Q: The target is the flagellar protein FliT from Enterobacterales: MDNDVMALIDELLISNAKLRQQANAGEWDVFLDESVAYTMGMRTLCDIDLSQLAQHNKTSVSARLATLLENDALLTRAIQGRLSTISTELSAMRKTSSVAKSYTAV

The starting binder is a nanobody, numbered sequentially along its chain: QLQLVESGGGLVQAGGSLRLSCTASGSHRLMGWFRQGPGKEREFVAYIYTSSGITYYADSVKGRFTISRDNAKNTLYLQMNSLKSEDTAVYYCAASEGLLFTNLVWGKGTRVTVSS

Predicted structure:
């Protein structure tokens, strides 16, 4: 149990870093696939009863968990930033389509 | 080969039971079942961590389905009880060498049809 919990957190940290890189790079197809795995792993972690950890592992798990929660917040900000960019791009696309219709309607 | 082979699919009446099997070649740390119903996206059903035995279930199957593994046979099972028409789908075995469902190896699927 304890080793699987620590390994799960470590893999979630790696997945989080991939997601942030993919969001910043606009690689949304791979982001969506990775985000499903990340979300499933985060849900598993949330459902694990951490009070059952051996005392000597609690400090190590706590440190990993703190880092993961910080990085999850960074991921949330990266997603929000991308949503703003997509909104701007959609607005530009609607303006471009409107201009094209005006041009061809002559 | 280093493959996943599902079996146990078939036609069953609503309220009935069915047991799916998935035989794996090689060692995997995370194994699970997904399904794809007619006209639907592939969806998660259940998974198990092969070392710890920790399991997780989709809400739609919790209490009705049981995932288990025989480590000696390297075989994953899904016991499906109280089957509903909504459970009609192709069921896929999936495995990962890590603890997340990334870079998965998939089986070819086994069809389950639940009739009324």
């Amino acid at each position: 149990m304890d080793n699987d919990v620590m390994a799960l957190i470590d893999e979630l940290l790696i997945s989080n870093a991939k997601l942030r890189q993919q969001a910043n790079a606009g690689e949304w197809d791979v982001f969506l696939d990775e985000s499903v795995a990340y979300t499933m792993g985060m849900r598993t972690l949330c459902d694990i009863d951490l009070s059952q950890l051996a005392q000597h592992n609690k400090t190590s798990v706590s440190a990993r968990l703190a880092t993961l929660l910080e990085n999850d917040a960074l991921l949330t900000r990266a997603i929000q930033g991308r949503l703003s960019t997509i909104s701007t791009e959609l607005s530009a696309m609607r303006k471009t389509s409107s201009v094209a219709k005006s041009y061809t309607a002559v | 080969q280093l493959q996943l082979v599902e079996s146990g699919g078939g036609l069953v009446q609503a309220g009935g039971s069915l047991r799916l099997s998935c035989t794996a070649s090689g060692s995997h740390r995370l194994m699970g079942w997904f399904r794809q119903g007619p006209g639907k996206e592939r969806e998660f059903v259940a998974y198990i961590y092969t070392s710890s035995g920790i399991t997780y279930y989709a809400d739609s199957v919790k209490g009705r389905f049981t995932i288990s593994r025989d480590n000696a046979k390297n075989t994953l099972y899904l016991q499906m009880n109280s089957l509903k028409s909504e459970d009609t789908a192709v069921y896929y075995c999936a495995a990962s060498e890590g603890l997340l469902f990334t870079n998965l190896v998939w089986g070819k699927g086994t069809r389950v049809t639940v009739s009324s």

A: All structures and binding effects here are predictions from modelled interfaces, not measurements.

Q: Binder residue S96 has no consistent contact with the target. Were the binder to carry S96G, how would it fare relative to the start?

A: It is predicted to be on par. Glycine makes no consistent contact either, so the lost hydroxyl probably matters little to the interface. The starting sequence remains the working design.

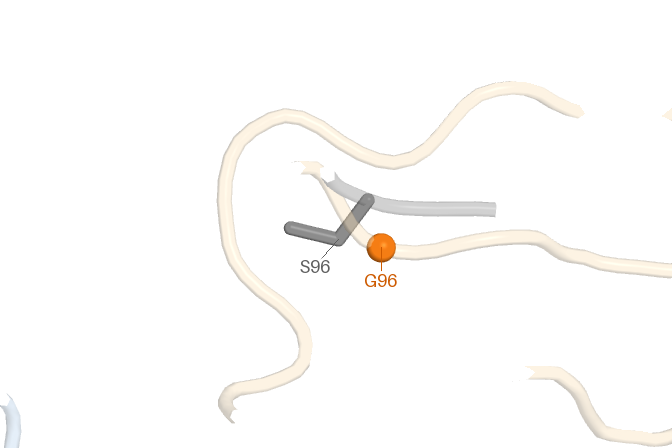
S96G, with the old side chain gray and the new orange; target residues, blue in these close-ups, are too distant to appear here. Only one of the repeated predictions is pictured each time, with dashes for its possible hydrogen bonds; a bond that most other predictions lack is treated as absent in the text.

Q: Binder L100 rests against target E11 and L12, and its backbone hydrogen-bonds to E11. Does L100K favour or disfavour binding?

A: It disfavours predicted binding, so leucine stays. The candidate cannot be placed reliably on the target. Lysine might seem a partner for acidic E11, but it probably puts a charge where nonpolar packing is needed.

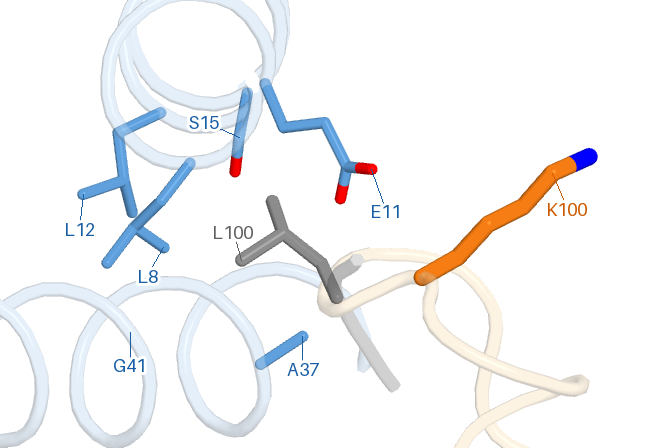
L100K among target residues including L8, E11 and L12.

Q: Binder Y47 lies against target M40 and hydrogen-bonds to its backbone and to T44, while binder Y49 leans on T44. Briefly: Y47R with Y49L, and binding?

A: No appreciable predicted effect, and neither swap is kept. R47 hydrogen-bonds to and rests on T44 but gives up M40, and L49 only grazes target D4 and T44. Binder L99 gains contact with D4, which may offset the losses.

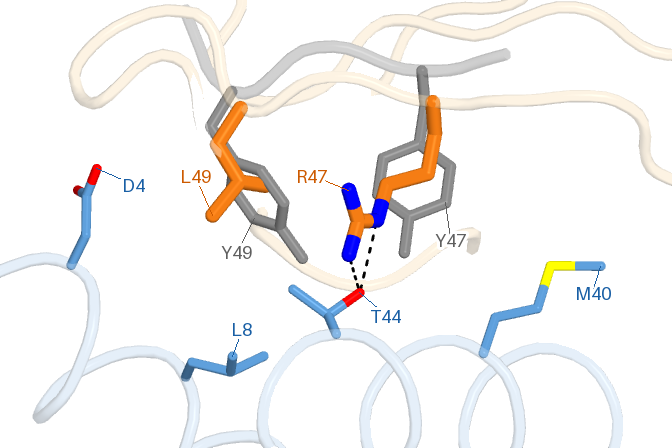
Y47R and Y49L with target D4, L8, M40 and T44.

Q: Binder G98 just brushes target E11. For G98K, in which direction does binding move?

A: Neither way, in the predictions, so glycine stays. K98 lies against E11 but forms no modelled salt bridge. Bringing opposite charges near each other apparently adds little here.

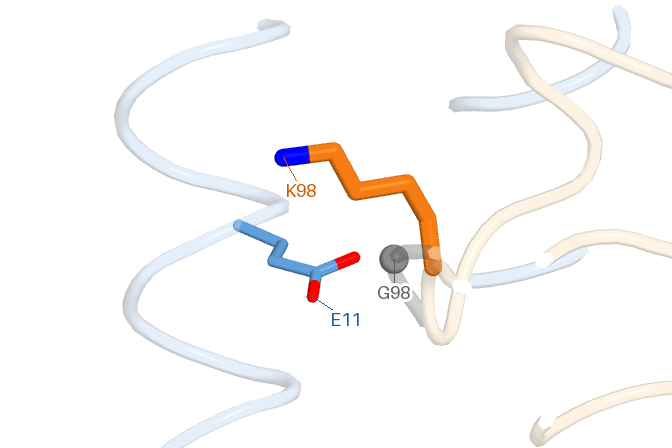
G98K beside target E11.

Q: Binder I54 sits against target I48. How would a candidate carrying I54L fare against the working design?

A: Its predicted binding is about level, and the swap is not taken. L54 keeps the I48 contact, and binder Y47 adds packing against target T44. Either isomer seems able to cover this hydrophobic spot.

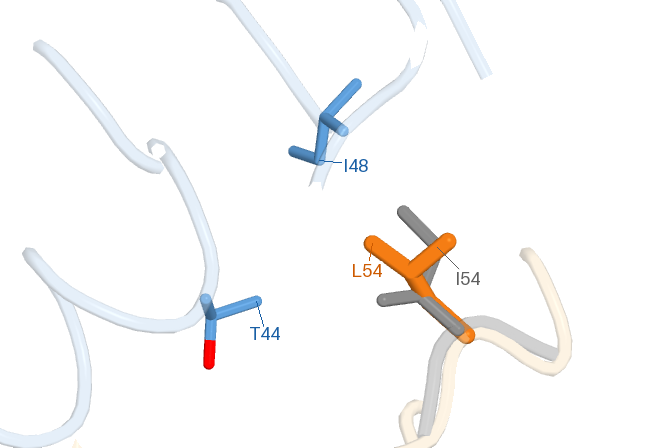
I54L with target T44 and I48, the old binder laid onto the new pose.

Q: Returning to binder L100, against target E11 and L12, would L100V favour or disfavour binding?

A: It is predicted to disfavour binding and is dropped. No dependable bound arrangement emerges. Valine is nonpolar but shorter and branched nearer the backbone, which suggests that reach and shape matter as well as hydrophobicity.

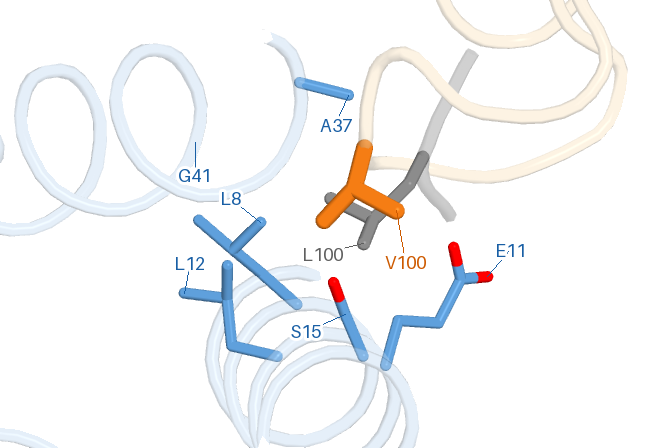
L100V with nearby target residues including E11, L12 and A37.

Q: Binder Y56 rests on target R43, and binder T102 skims target E34 and A37. In short: Y56P with T102V, and binding?

A: The pair impairs predicted binding, so neither is kept. The new contacts are uncertain. Proline removes the ring beside R43 and restricts the backbone, a plausible cost, but its effect cannot be separated from the valine's.

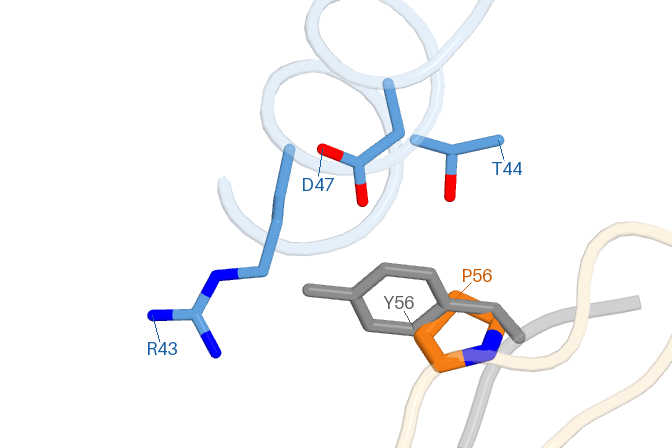
Y56P with target R43, T44 and D47.

Q: Binder F101 lies on target M40, next to the L100 contact with target E11 and L12. Which way does binding go for L100K with F101V?

A: Downward: predicted binding deteriorates, and the working design stands. The model finds no trustworthy placement. L100K is unfavourable alone, so this says little about valine at 101.

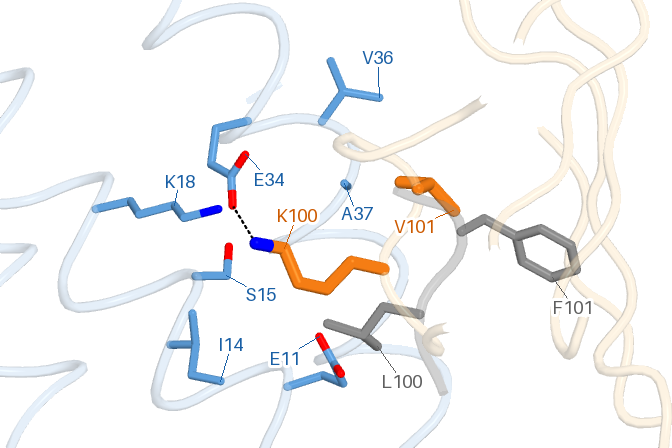
L100K and F101V with target residues including E11, S15, E34 and A37.

Q: Were the binder to carry L100N, again replacing the leucine against target E11 and L12, how would it fare?

A: It is predicted to do worse than the working design and is set aside. Its contacts cannot be read with confidence. Asparagine is close to leucine in size and branching but polar, so shape alone seems insufficient.

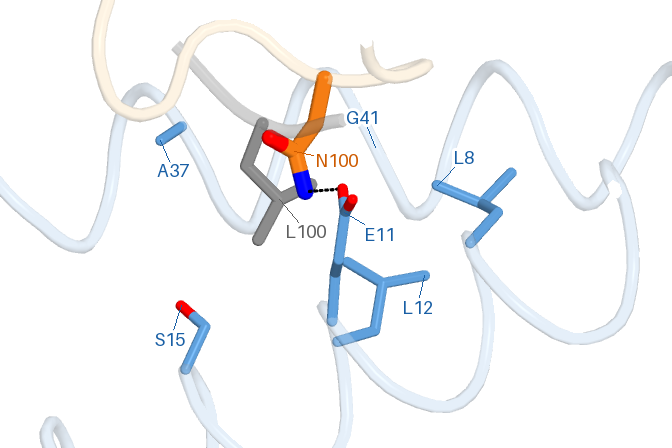
L100N among target residues including E11, L12 and S15.

Q: The backbone of binder S52 hydrogen-bonds to target D4. Does S52K, together with L100F at the contact with target E11 and L12, favour or disfavour binding?

A: It disfavours computed binding, and both swaps are discarded. How the candidate would sit is unclear. Phenylalanine may be too bulky at 100, or lysine may disturb the loop beside D4; the pair does not distinguish these.

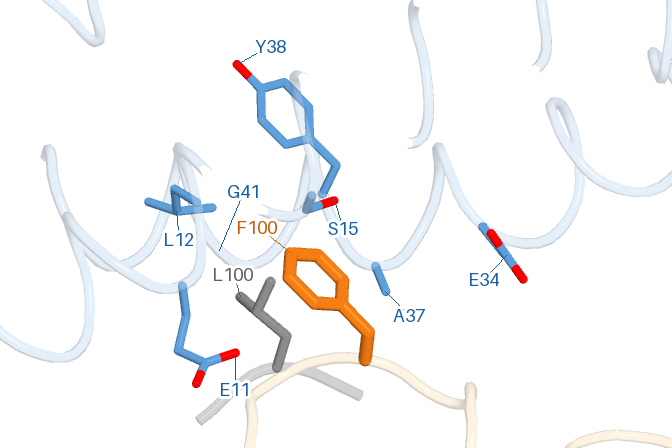
L100F with target residues including E11, L12, A37 and Y38.

Q: Binder S52 meets target D4, and binder Y56 meets target R43. Briefly: S52D with Y56D, and binding?

A: They are predicted to impair it, so the working design is unchanged. There is no reliable geometry to inspect. Aspartate at 52 could repel D4, outweighing any attraction between D56 and R43, though either swap could be responsible.

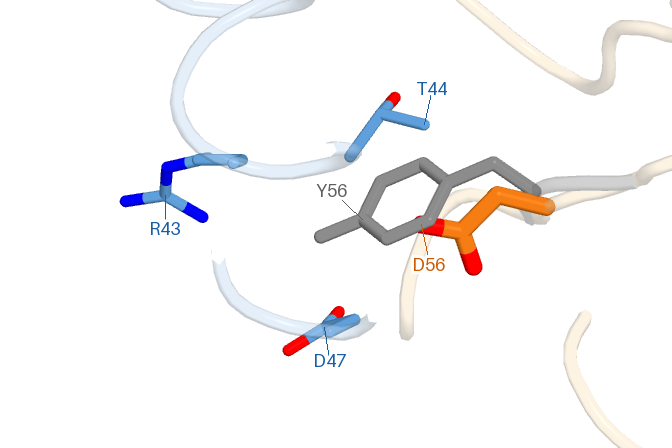
Y56D with target R43, T44 and D47, the variant laid onto the earlier design's pose.

Q: Binder R29 lightly touches target A7 and E11, and binder F101 covers target M40. For R29T with F101G, what is the direction of any change?

A: Downward in predicted binding, so neither is carried forward. The modelled complex is too uncertain to describe. Glycine removes the side chain that covers M40 and may loosen the loop, but losing arginine near an acidic patch could also contribute.

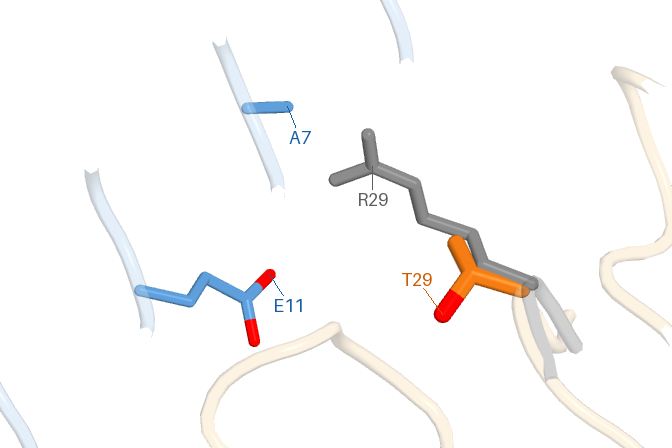
R29T with target A7 and E11, the variant laid onto the earlier design's pose.

Q: Take again binder Y56, on target R43, and binder T102, just reaching target E34 and A37. How would Y56T with T102L fare against the working design?

A: Far better, by prediction, and this candidate becomes the working design. T56 hydrogen-bonds to target T44 in place of the ring's contact with R43, while L102 settles against E34 and A37. Binder L99 also trades its packing against target E11 for D4. A short hydroxyl side chain plausibly suits T44, and leucine's longer reach may bury A37 and the carbon portion of E34. Neither swap can be credited alone.

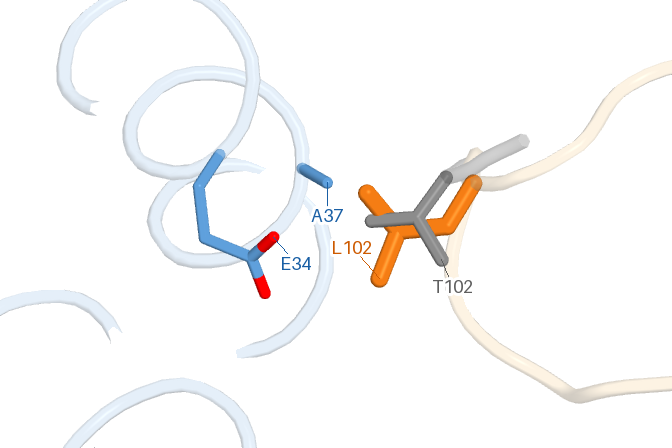
T102L with target E34 and A37.

Q: In that design, binder F101 still lies against target M40. Does F101Y favour or disfavour binding?

A: It strongly disfavours predicted binding and is rejected. No convincing docked arrangement remains. Tyrosine adds only a hydroxyl, so the site may lack room for it or a partner for its hydrogen bonds.

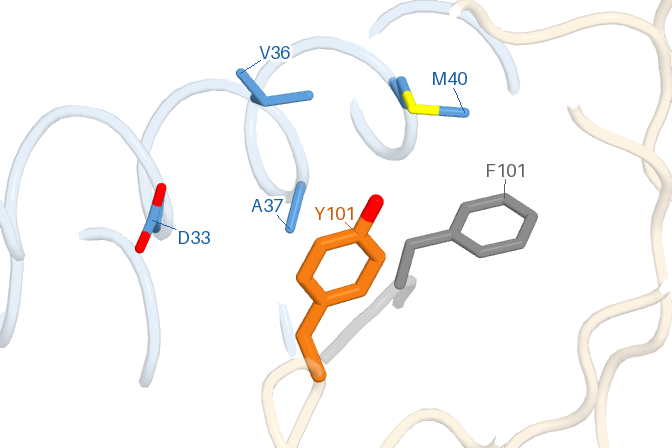
F101Y with target D33, V36, A37 and M40, the variant laid onto the earlier design's pose.

Q: Briefly, at the same contact with target M40: F101L and binding?

A: It improves predicted binding, and joins Y56T and T102L in the working design. L101 keeps the M40 contact, while binder Y47 stops packing against that residue. The contacts alone do not explain the gain; a smaller aliphatic side chain may simply fit better beside methionine.

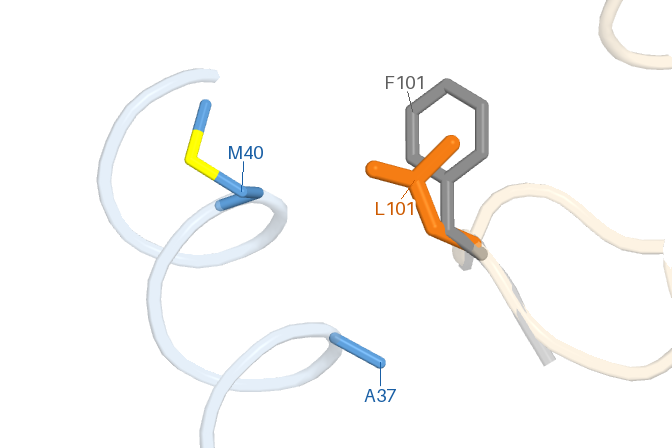
F101L with target A37 and M40.

Q: Binder S52 now nestles against target M1 and D4, hydrogen-bonding to D4 through both backbone and side chain. In which direction does S52G move binding?

A: Downward: predicted binding weakens, so serine stays. G52 hardly reaches D4, and although binder S51 picks up a hydrogen bond to it, that apparently does not make up for the lost bonds and packing.

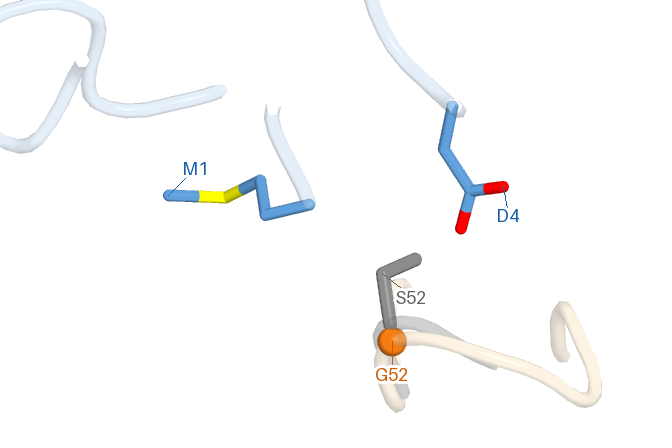
S52G with target M1 and D4.

Q: Which design comes out best overall?

A: The one carrying Y56T, F101L and T102L. It is predicted to bind far better than the start, and its interface is modelled with confidence.

Its sequence is: QLQLVESGGGLVQAGGSLRLSCTASGSHRLMGWFRQGPGKEREFVAYIYTSSGITTYADSVKGRFTISRDNAKNTLYLQMNSLKSEDTAVYYCAASEGLLLLNLVWGKGTRVTVSS

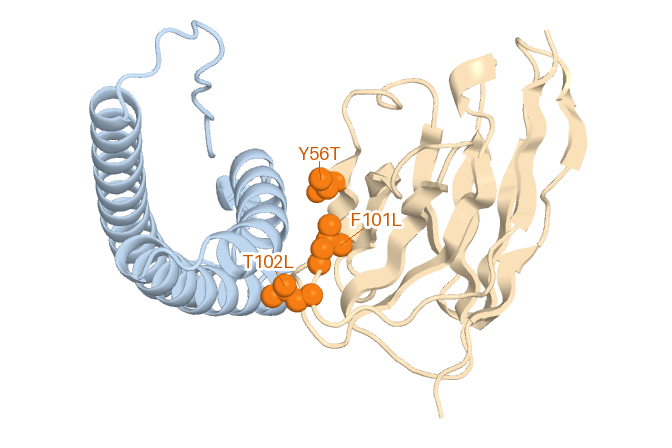
The whole final complex, with the target pale blue, the binder pale orange, and the Y56T, F101L and T102L side chains as orange spheres.

Q: What does this target want from a binder?

A: The predictions favour a run of leucines against its helices: binder L99 on target D4, A7 and L8, L100 on E11 and L12, L101 on M40, and L102 on E34 and A37. The backbones of L99 and L100 also hydrogen-bond to E11. Leucine beats lysine, valine and asparagine at 100, and both aromatic residues tried at 101.

They also favour small hydroxyl side chains, with binder S52 bonding to target D4 and binder T56 to target T44, though T56 and L102 are supported only as a pair. Around these, binder F44 covers target M40, Y47 bonds to the M40 backbone and T44, Y49 rests on D4, L8 and T44, and I54 meets I48. Binder R29 and D59 form salt bridges with target D4 and R43, respectively. Binder positions 47, 49, 54, 96 and 98 tolerate the swaps tried without a predicted gain.

The predictions argue against charged, polar or shorter side chains at 100, glycine at 52 and especially tyrosine at 101. Proline or aspartate at 56, a charge at 52, phenylalanine at 100, and valine or glycine at 101 also warrant caution, though each appears only in a paired swap.